# Nanobody design against a cytoplasmic protein from Myxococcia

Target, a cytoplasmic protein from Myxococcia: MVVGVCQISLSLPGVTSLKAKRSIVRKVLDRTANRFNVSAAEVGHQDSHRQAVLGFAVVSGDRRHANAMLDSIASFVEGASDAVVMERSTELVSMGDLGGWVD

Starting nanobody (VHH), numbered sequentially: QVQLVESGGGLVQPGGSLRLSCAASGFTFSTSVMTWVRQAPGKGPEWIAVIFLVIVLHRTDSTKGRFTISRDNAKNTLYLQMTSLKPEDTALYYCAKTDSSRPGLLYRGPGTQVTVSS

Predicted complex (target, then binder):
Amino acid sequence: MVVGVCQISLSLPGVTSLKAKRSIVRKVLDRTANRFNVSAAEVGHQDSHRQAVLGFAVVSGDRRHANAMLDSIASFVEGASDAVVMERSTELVSMGDLGGWVD
Amino acid sequence: QVQLVESGGGLVQPGGSLRLSCAASGFTFSTSVMTWVRQAPGKGPEWIAVIFLVIVLHRTDSTKGRFTISRDNAKNTLYLQMTSLKPEDTALYYCAKTDSSRPGLLYRGPGTQVTVSS
């Protein structure tokens, strides 16, 4: 069992109010959650109309599939609005056999 | 260095409740993927839930209704609120953090024992 997490930082050119930004972000998150088996939320820059950070988490049977899901999610987010992807970070956690402990 | 110290375990009767705490230091807590893992006697480790920022994943629906993972970033503390405890919940409970530089490795504390028995 693998848990994949991803943060995607967005720039929102042409957005001039927090209300407009929040509407765009809500639509992106809703569309992503409707398309993929994913947990999603806005996780940074909540007080900025020019920026957003979106967080995503997926569960999969293996690391390759978890990465593929996160890649597909990132591509979908990039195409879902006029938002510009600035940065993406990904982390995978192996949960089933717990490959090792660090004390 | 990374330090995780679990507390709040104990002996409880079936149907009881416990709140586990995990004091964290030596890393940026607020952006880390944190998890609770338990290990029952004679069994392998079993993840319970993962928290990443405000996002929570549960392993099974049965713990989702009884166990709540949460974090307090101001106190660098991870929590597991457990309710409706059952004998099969008896285990050593670990707070764990992922190691982004070494995929598949988890930092953990010494654990806190939870024993559910009548």
């Amino acid at each position: 069992m693998v848990v994949g997490v991803c943060q995607i930082s967005l720039s929102l050119p042409g957005v001039t109010s927090l209300k407009a930004k929040r509407s765009i972000v809500r639509k992106v998150l809703d569309r992503t959650a409707n398309r993929f088996n994913v947990s999603a939320a806005e996780v940074g820059h909540q007080d900025s109309h020019r920026q957003a950070v979106l967080g995503f988490a997926v569960v999969s049977g293996d690391r390759r599939h978890a990465n593929a899901m996160l890649d597909s999610i990132a591509s979908f987010v990039e195409g879902a609005s006029d938002a510009v992807v600035m940065e993406r970070s990904t982390e995978l956690v192996s949960m089933g056999d717990l490959g090792g402990w660090v004390d | 260095q990374v330090q995780l110290v679990e507390s709040g375990g104990g002996l409880v009767q079936p149907g009881g409740s416990l709140r586990l705490s995990c004091a964290a230091s030596g890393f940026t807590f607020s952006t880390s993927v944190m998890t609770w893992v338990r290990q029952a006697p004679g069994k392998g480790p079993e993840w319970i839930a993962v928290i990443f920022l405000v996002i929570v994943l549960h392993r099974t629906d049965s713990t989702k209704g009884r166990f709540t993972i949460s974090r307090d970033n101001a106190k660098n503390t991870l929590y597991l609120q457990m309710t409706s405890l059952k004998p099969e919940d008896t285990a050593l409970y670990y707070c764990a953090k992922t190691d982004s530089s070494r995929p598949g490795l988890l930092y953990r504390g010494p654990g806190t024992q939870v024993t559910v028995s009548s």

All structures and binding outcomes here are computed predictions, not measurements.

## Trial 1: V33I + F52W

V33I + F52W presumably makes the binder far superior to the starting design, and the variant becomes the incumbent. In CDR2, W52 keeps phenylalanine's contacts with target V5, C6 and Q7 and adds G55, so the larger ring may cover these strands more fully. In CDR1, I33 stays on target V5 and trades V93 for E91, while binder T98 loses its hydrogen bond to that glutamate. Neither mutation can be credited alone.

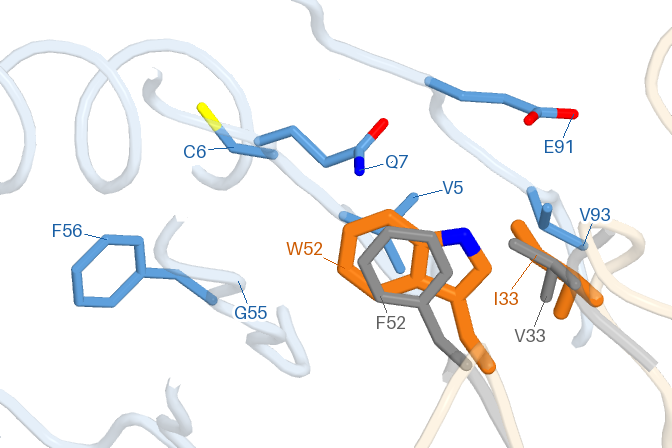
V33I + F52W near target V5, C6, Q7, G55 and E91, with old side chains gray, new ones orange and target residues blue. In every panel, a dashed line is a polar contact in that particular model; only those that persist from model to model count as bonds in the text.

## Trial 2: I55N + T98L

The I55N + T98L pair sharply reduces predicted affinity. Binder I55 rests against target S39, A41 and G55, whereas asparagine only grazes S39, and binder W52 loses target C6 and Q7. Binder L98 meets target V93 as threonine does, so the lost hydrophobic packing at 55 is the likelier cause.

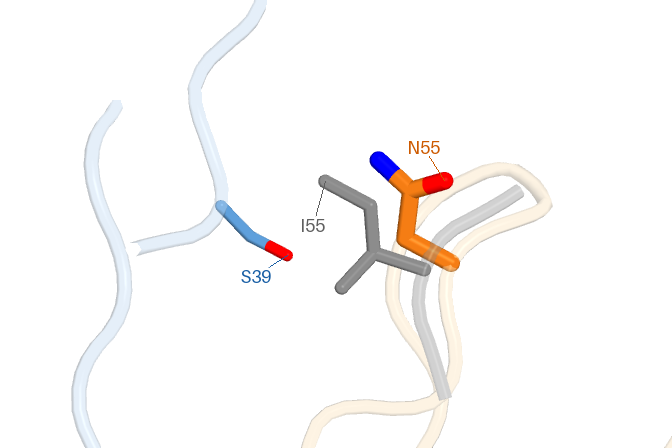
I55N beside target S39, with the old binder laid onto the new pose.

## Trial 3: L57I + L105G

With L57I + L105G in place, modelled binding is worse than the incumbent's. Binder I57 keeps target V3 and A57 but misses V59. In CDR3, glycine at 105 gives up leucine's packing against target G100 and V102, and binder L106 loses its backbone hydrogen bond to G100. New contacts from binder W47 and H58 apparently do not compensate.

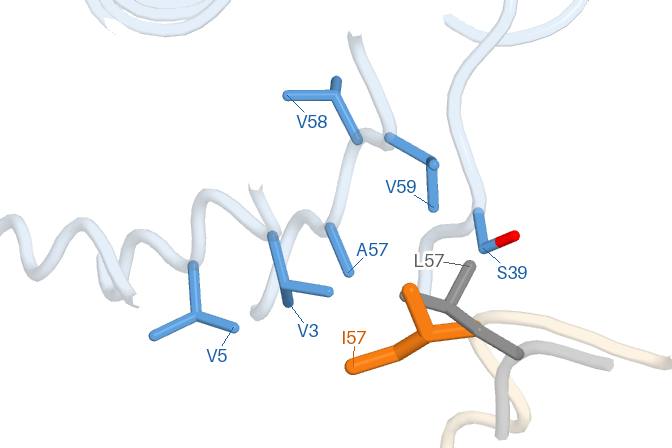
L57I with target V3, A57 and V59.

## Trial 4: V50Y + V54K

With V50Y + V54K, the binder likely ranks far below the incumbent. Both valines make only glancing contact, whereas binder Y50 lies against target M1, V3 and M95, and binder K54 hydrogen-bonds to the backbone of target E42. However, binder T35 loses target M95 and binder L57 loses target V3, suggesting that the bulky tyrosine crowds its neighbours.

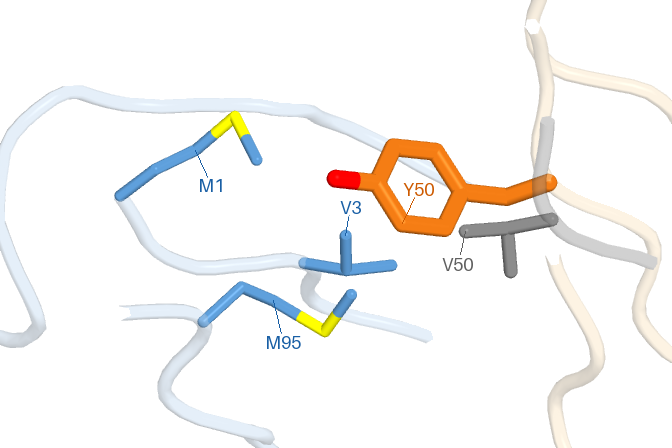
V50Y with target M1, V3 and M95.

## Trial 5: W52F + L106F

Introducing W52F + L106F decreases expected affinity. Binder F106 retains leucine's backbone hydrogen bonds and contact with target W101, and adds target V93, M95 and L98. The smaller ring at binder position 52 loses target C6 and G55, which may outweigh that extra packing.

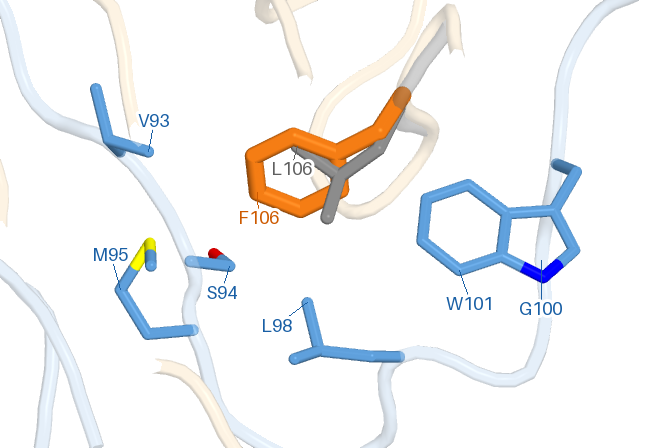
L106F among target V93, M95, L98 and W101.

## Trial 6: W52F + L57I

W52F + L57I presumably leaves the binder far inferior to the incumbent. Binder F52 again lacks target C6 and G55, and binder I57 again falls short of target V59. Each mutation now appears in two weaker-scoring designs, which suggests that the reach of tryptophan and leucine matters here.

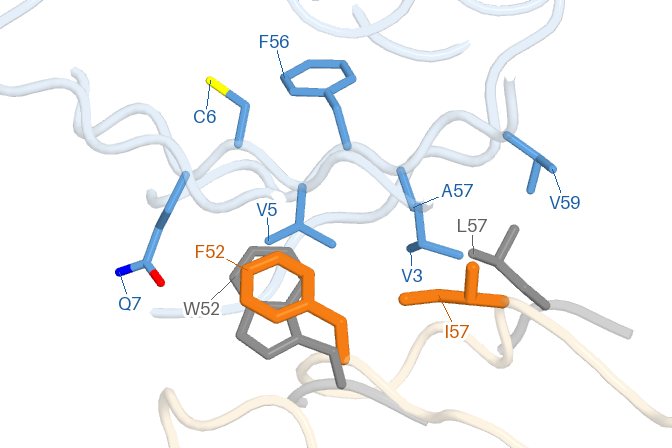
W52F + L57I with target V3, V5, C6, Q7, A57 and V59.

## Trial 7: V50L + Y107R

The V50L + Y107R pair enhances computed affinity and joins the incumbent. Binder L50 settles onto target V3 and M95, which valine only brushes, plausibly filling the space without tyrosine's bulk. Binder R107 replaces tyrosine's packing against target V102 with light contact to V102 and D103.

Nearby, binder G104 gains a backbone hydrogen bond with target S94. Binder L106 gains packing against target V93 and M95 while losing its bond to G100. The benefit could come from either mutated site.

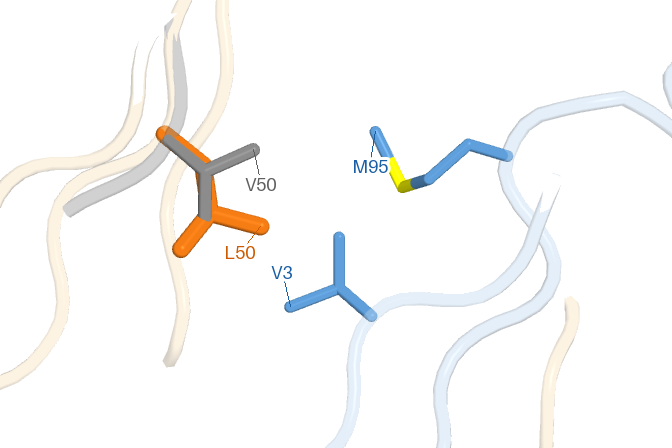
V50L with target V3 and M95.

## Trial 8: T98Y + R107N

With T98Y + R107N in place, the binder is predicted to engage the target less well than the incumbent does. Binder Y98 keeps target V93 and adds hydrogen bonds to E91 and the L92 backbone, while binder N107 only skims target V102. The large ring may disturb its surroundings, since binder I33, L50 and G104 lose target E91, M95 and S94, respectively.

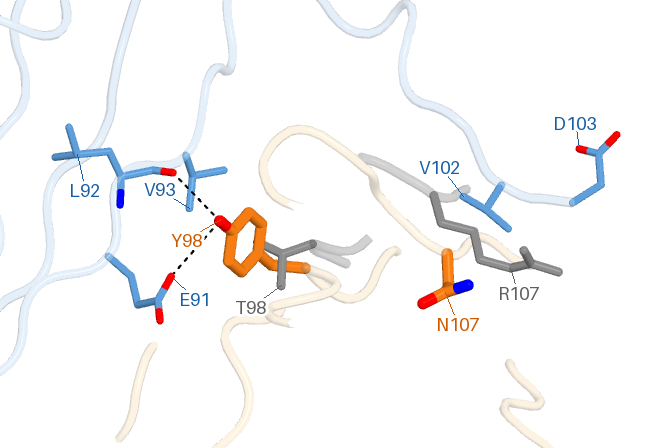
T98Y + R107N with target E91, L92, V93, V102 and D103.

## Trial 9: L53G + G104I

With L53G + G104I, the binder likely falls far below the incumbent. No reliable pose emerges, so there are no new contacts to interpret. Glycine at 53 removes the side chain that meets target V43, and isoleucine at 104 may hinder the backbone shape that lets glycine bond to target S94.

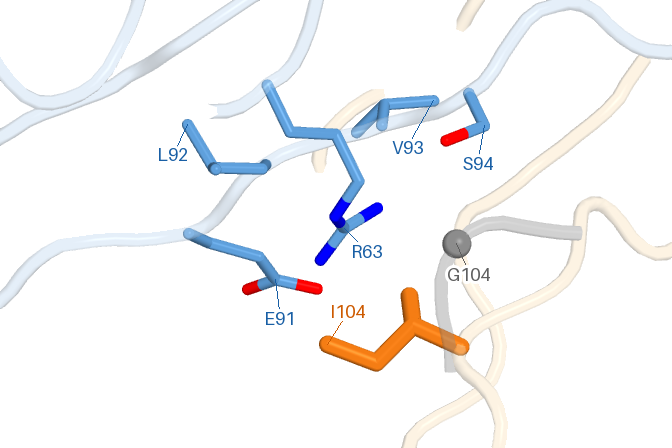
G104I near target R63, E91, V93 and S94.

## Trial 10: L106P + R107Y

Introducing L106P + R107Y lowers predicted affinity. Neither new residue holds a lasting contact, so leucine's packing against target V93 and M95 disappears, along with arginine's light touch on V102 and D103. Binder L105 picks up target M95 and L98, apparently too little to compensate. Proline's constrained backbone may also reshape the loop.

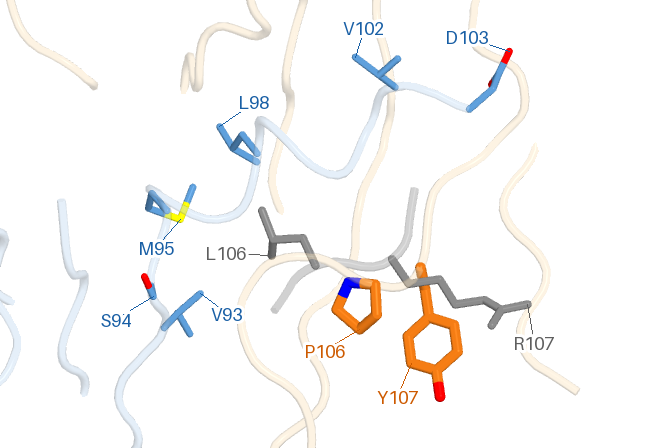
L106P + R107Y with target V93, M95, L98, V102 and D103.

## Trial 11: V56L + T98D

V56L + T98D presumably yields a binder inferior to the incumbent. Binder position 56 hardly reaches target S39 with either side chain. Binder D98 keeps target V93 but places a negative charge beside target E91. Repulsion could explain why binder L50, G104 and L106 lose target M95, S94 and V93, respectively.

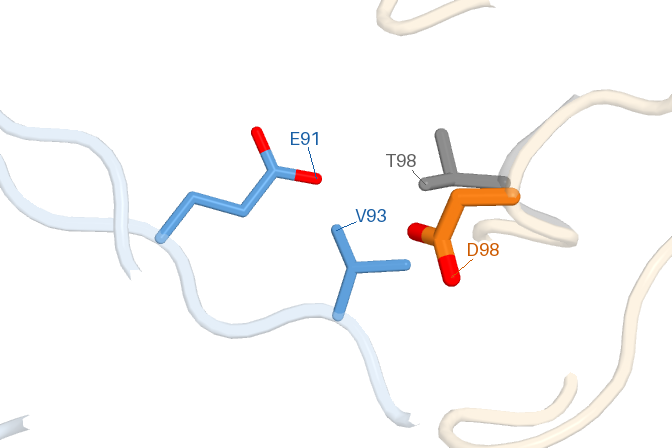
T98D beside target E91 and V93.

## Trial 12: I33M + W52I

The I33M + W52I pair greatly reduces expected affinity. The complex cannot be modelled with confidence, so any explanation is tentative. Isoleucine probably cannot span target V5, C6, Q7 and G55 as tryptophan does, and flexible methionine may fit target V5 and E91 less snugly than binder I33.

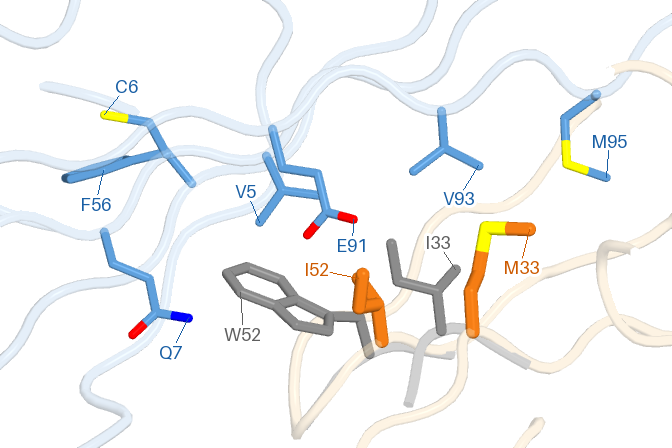
I33M + W52I with target V5, C6, Q7 and E91.

## Trial 13: T35L + L57D

With T35L + L57D in place, computed binding is far worse than the incumbent's. The variant has no dependable pose. In the incumbent, binder T35 touches target M95 and binder L57 covers target V3 and A57. Burying aspartate on that nonpolar patch is probably costly, although the larger residue at 35 may contribute.

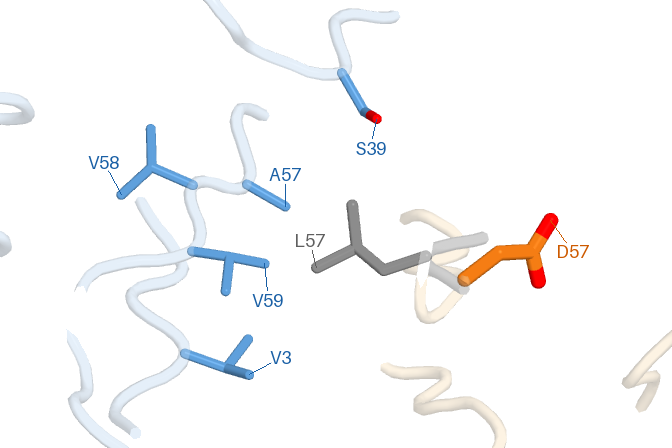
L57D near target V3, A57 and V59.

## Trial 14: T98S + L105R

With T98S + L105R, the binder likely ranks above the incumbent, and it takes that place. Binder S98 exchanges threonine's packing against target V93 for a hydrogen bond to E91. Tyrosine also bonds to that glutamate in trial 8, so serine's advantage may be doing so without bulk. Binder position 105 shifts from grazing target D97 and G100 to grazing V93, which explains little.

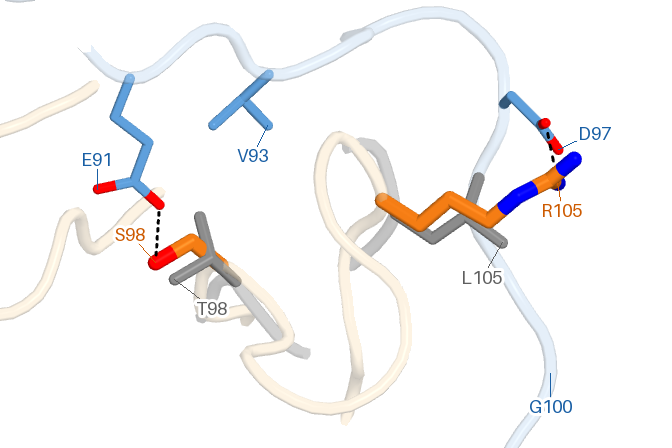
T98S + L105R with target E91, V93, D97 and G100.

## Trial 15: I55L + L106N

Introducing I55L + L106N steeply decreases modelled affinity. Binder L55 keeps isoleucine's partners and adds target A57. Binder N106 leaves target V93, M95 and L98 for W101 and a backbone hydrogen bond with V102. Uncovering that hydrophobic patch is a plausible cause, though binder I33, L50 and W52 also lose contacts. New hydrogen bonds from binder V56 and S100 do not rescue the design.

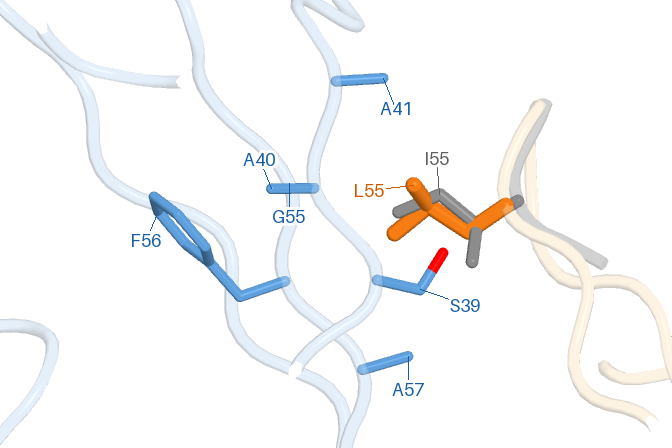
I55L with target S39, A40, A41, G55, F56 and A57.

## Trial 16: I33F + L50K

I33F + L50K presumably makes the binder far inferior to the incumbent. Its placement on the target is uncertain. Lysine would bring a charge to where leucine meets target V3 and M95, and phenylalanine may be too large for isoleucine's place against target V5 and E91.

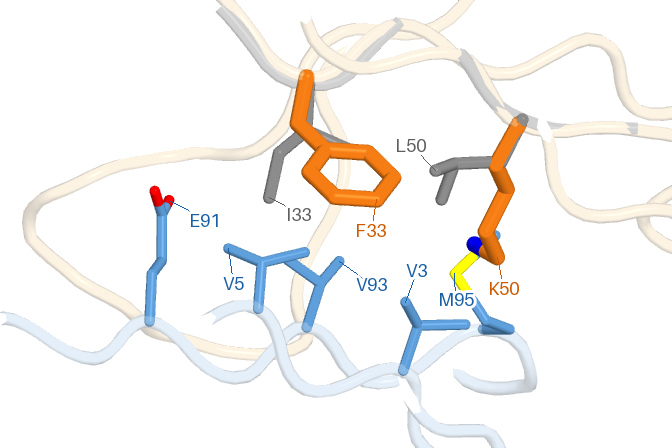
I33F + L50K laid onto the earlier design's pose, with target V3, V5, E91 and M95.

## The final design

The best design is that of trial 14, carrying V33I + V50L + F52W + T98S + L105R + Y107R. It is predicted to bind far better than the start, with a confidently modelled interface.

Final sequence: QVQLVESGGGLVQPGGSLRLSCAASGFTFSTSIMTWVRQAPGKGPEWIALIWLVIVLHRTDSTKGRFTISRDNAKNTLYLQMTSLKPEDTALYYCAKSDSSRPGRLRRGPGTQVTVSS

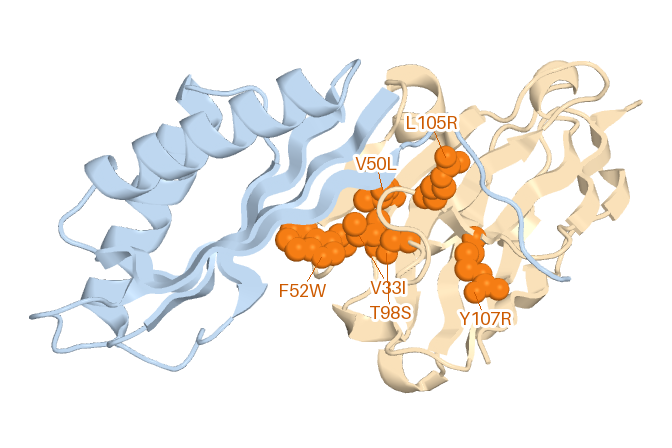
The whole final complex, with the target pale blue, the binder pale orange and side chains that differ from the start as orange spheres.

## What the target wants

The predictions favor well-fitted hydrophobic side chains across the target's strands, though the paired mutations make each individual preference an inference. CDR2 supplies much of this surface: W52 on target V5, C6, Q7 and G55, I55 on target S39 to A41, L53 on target Q7 and V43, and L57 on target V3 and A57. Medium aliphatic residues suit the adjoining sites, with binder I33 on target V5, binder L50 on target V3 and M95, and binder L106 on target V93, M95 and L98.

The favored polar contacts come from small residues: binder S98 bonds to target E91, and the binder G104 backbone to target S94. In the unmutated framework, W47 covers target M1, V3 and M95, and R108 forms a salt bridge with target D103.

The predictions disfavor charge at binder positions 50 and 57, asparagine at 55 and 106, proline at 106 and an acid at 98. They also argue against shrinking 52 or 53 and against bulky residues at 33, 50, 98 or 104. Extra contacts at one position often fail to help when the surrounding packing is lost.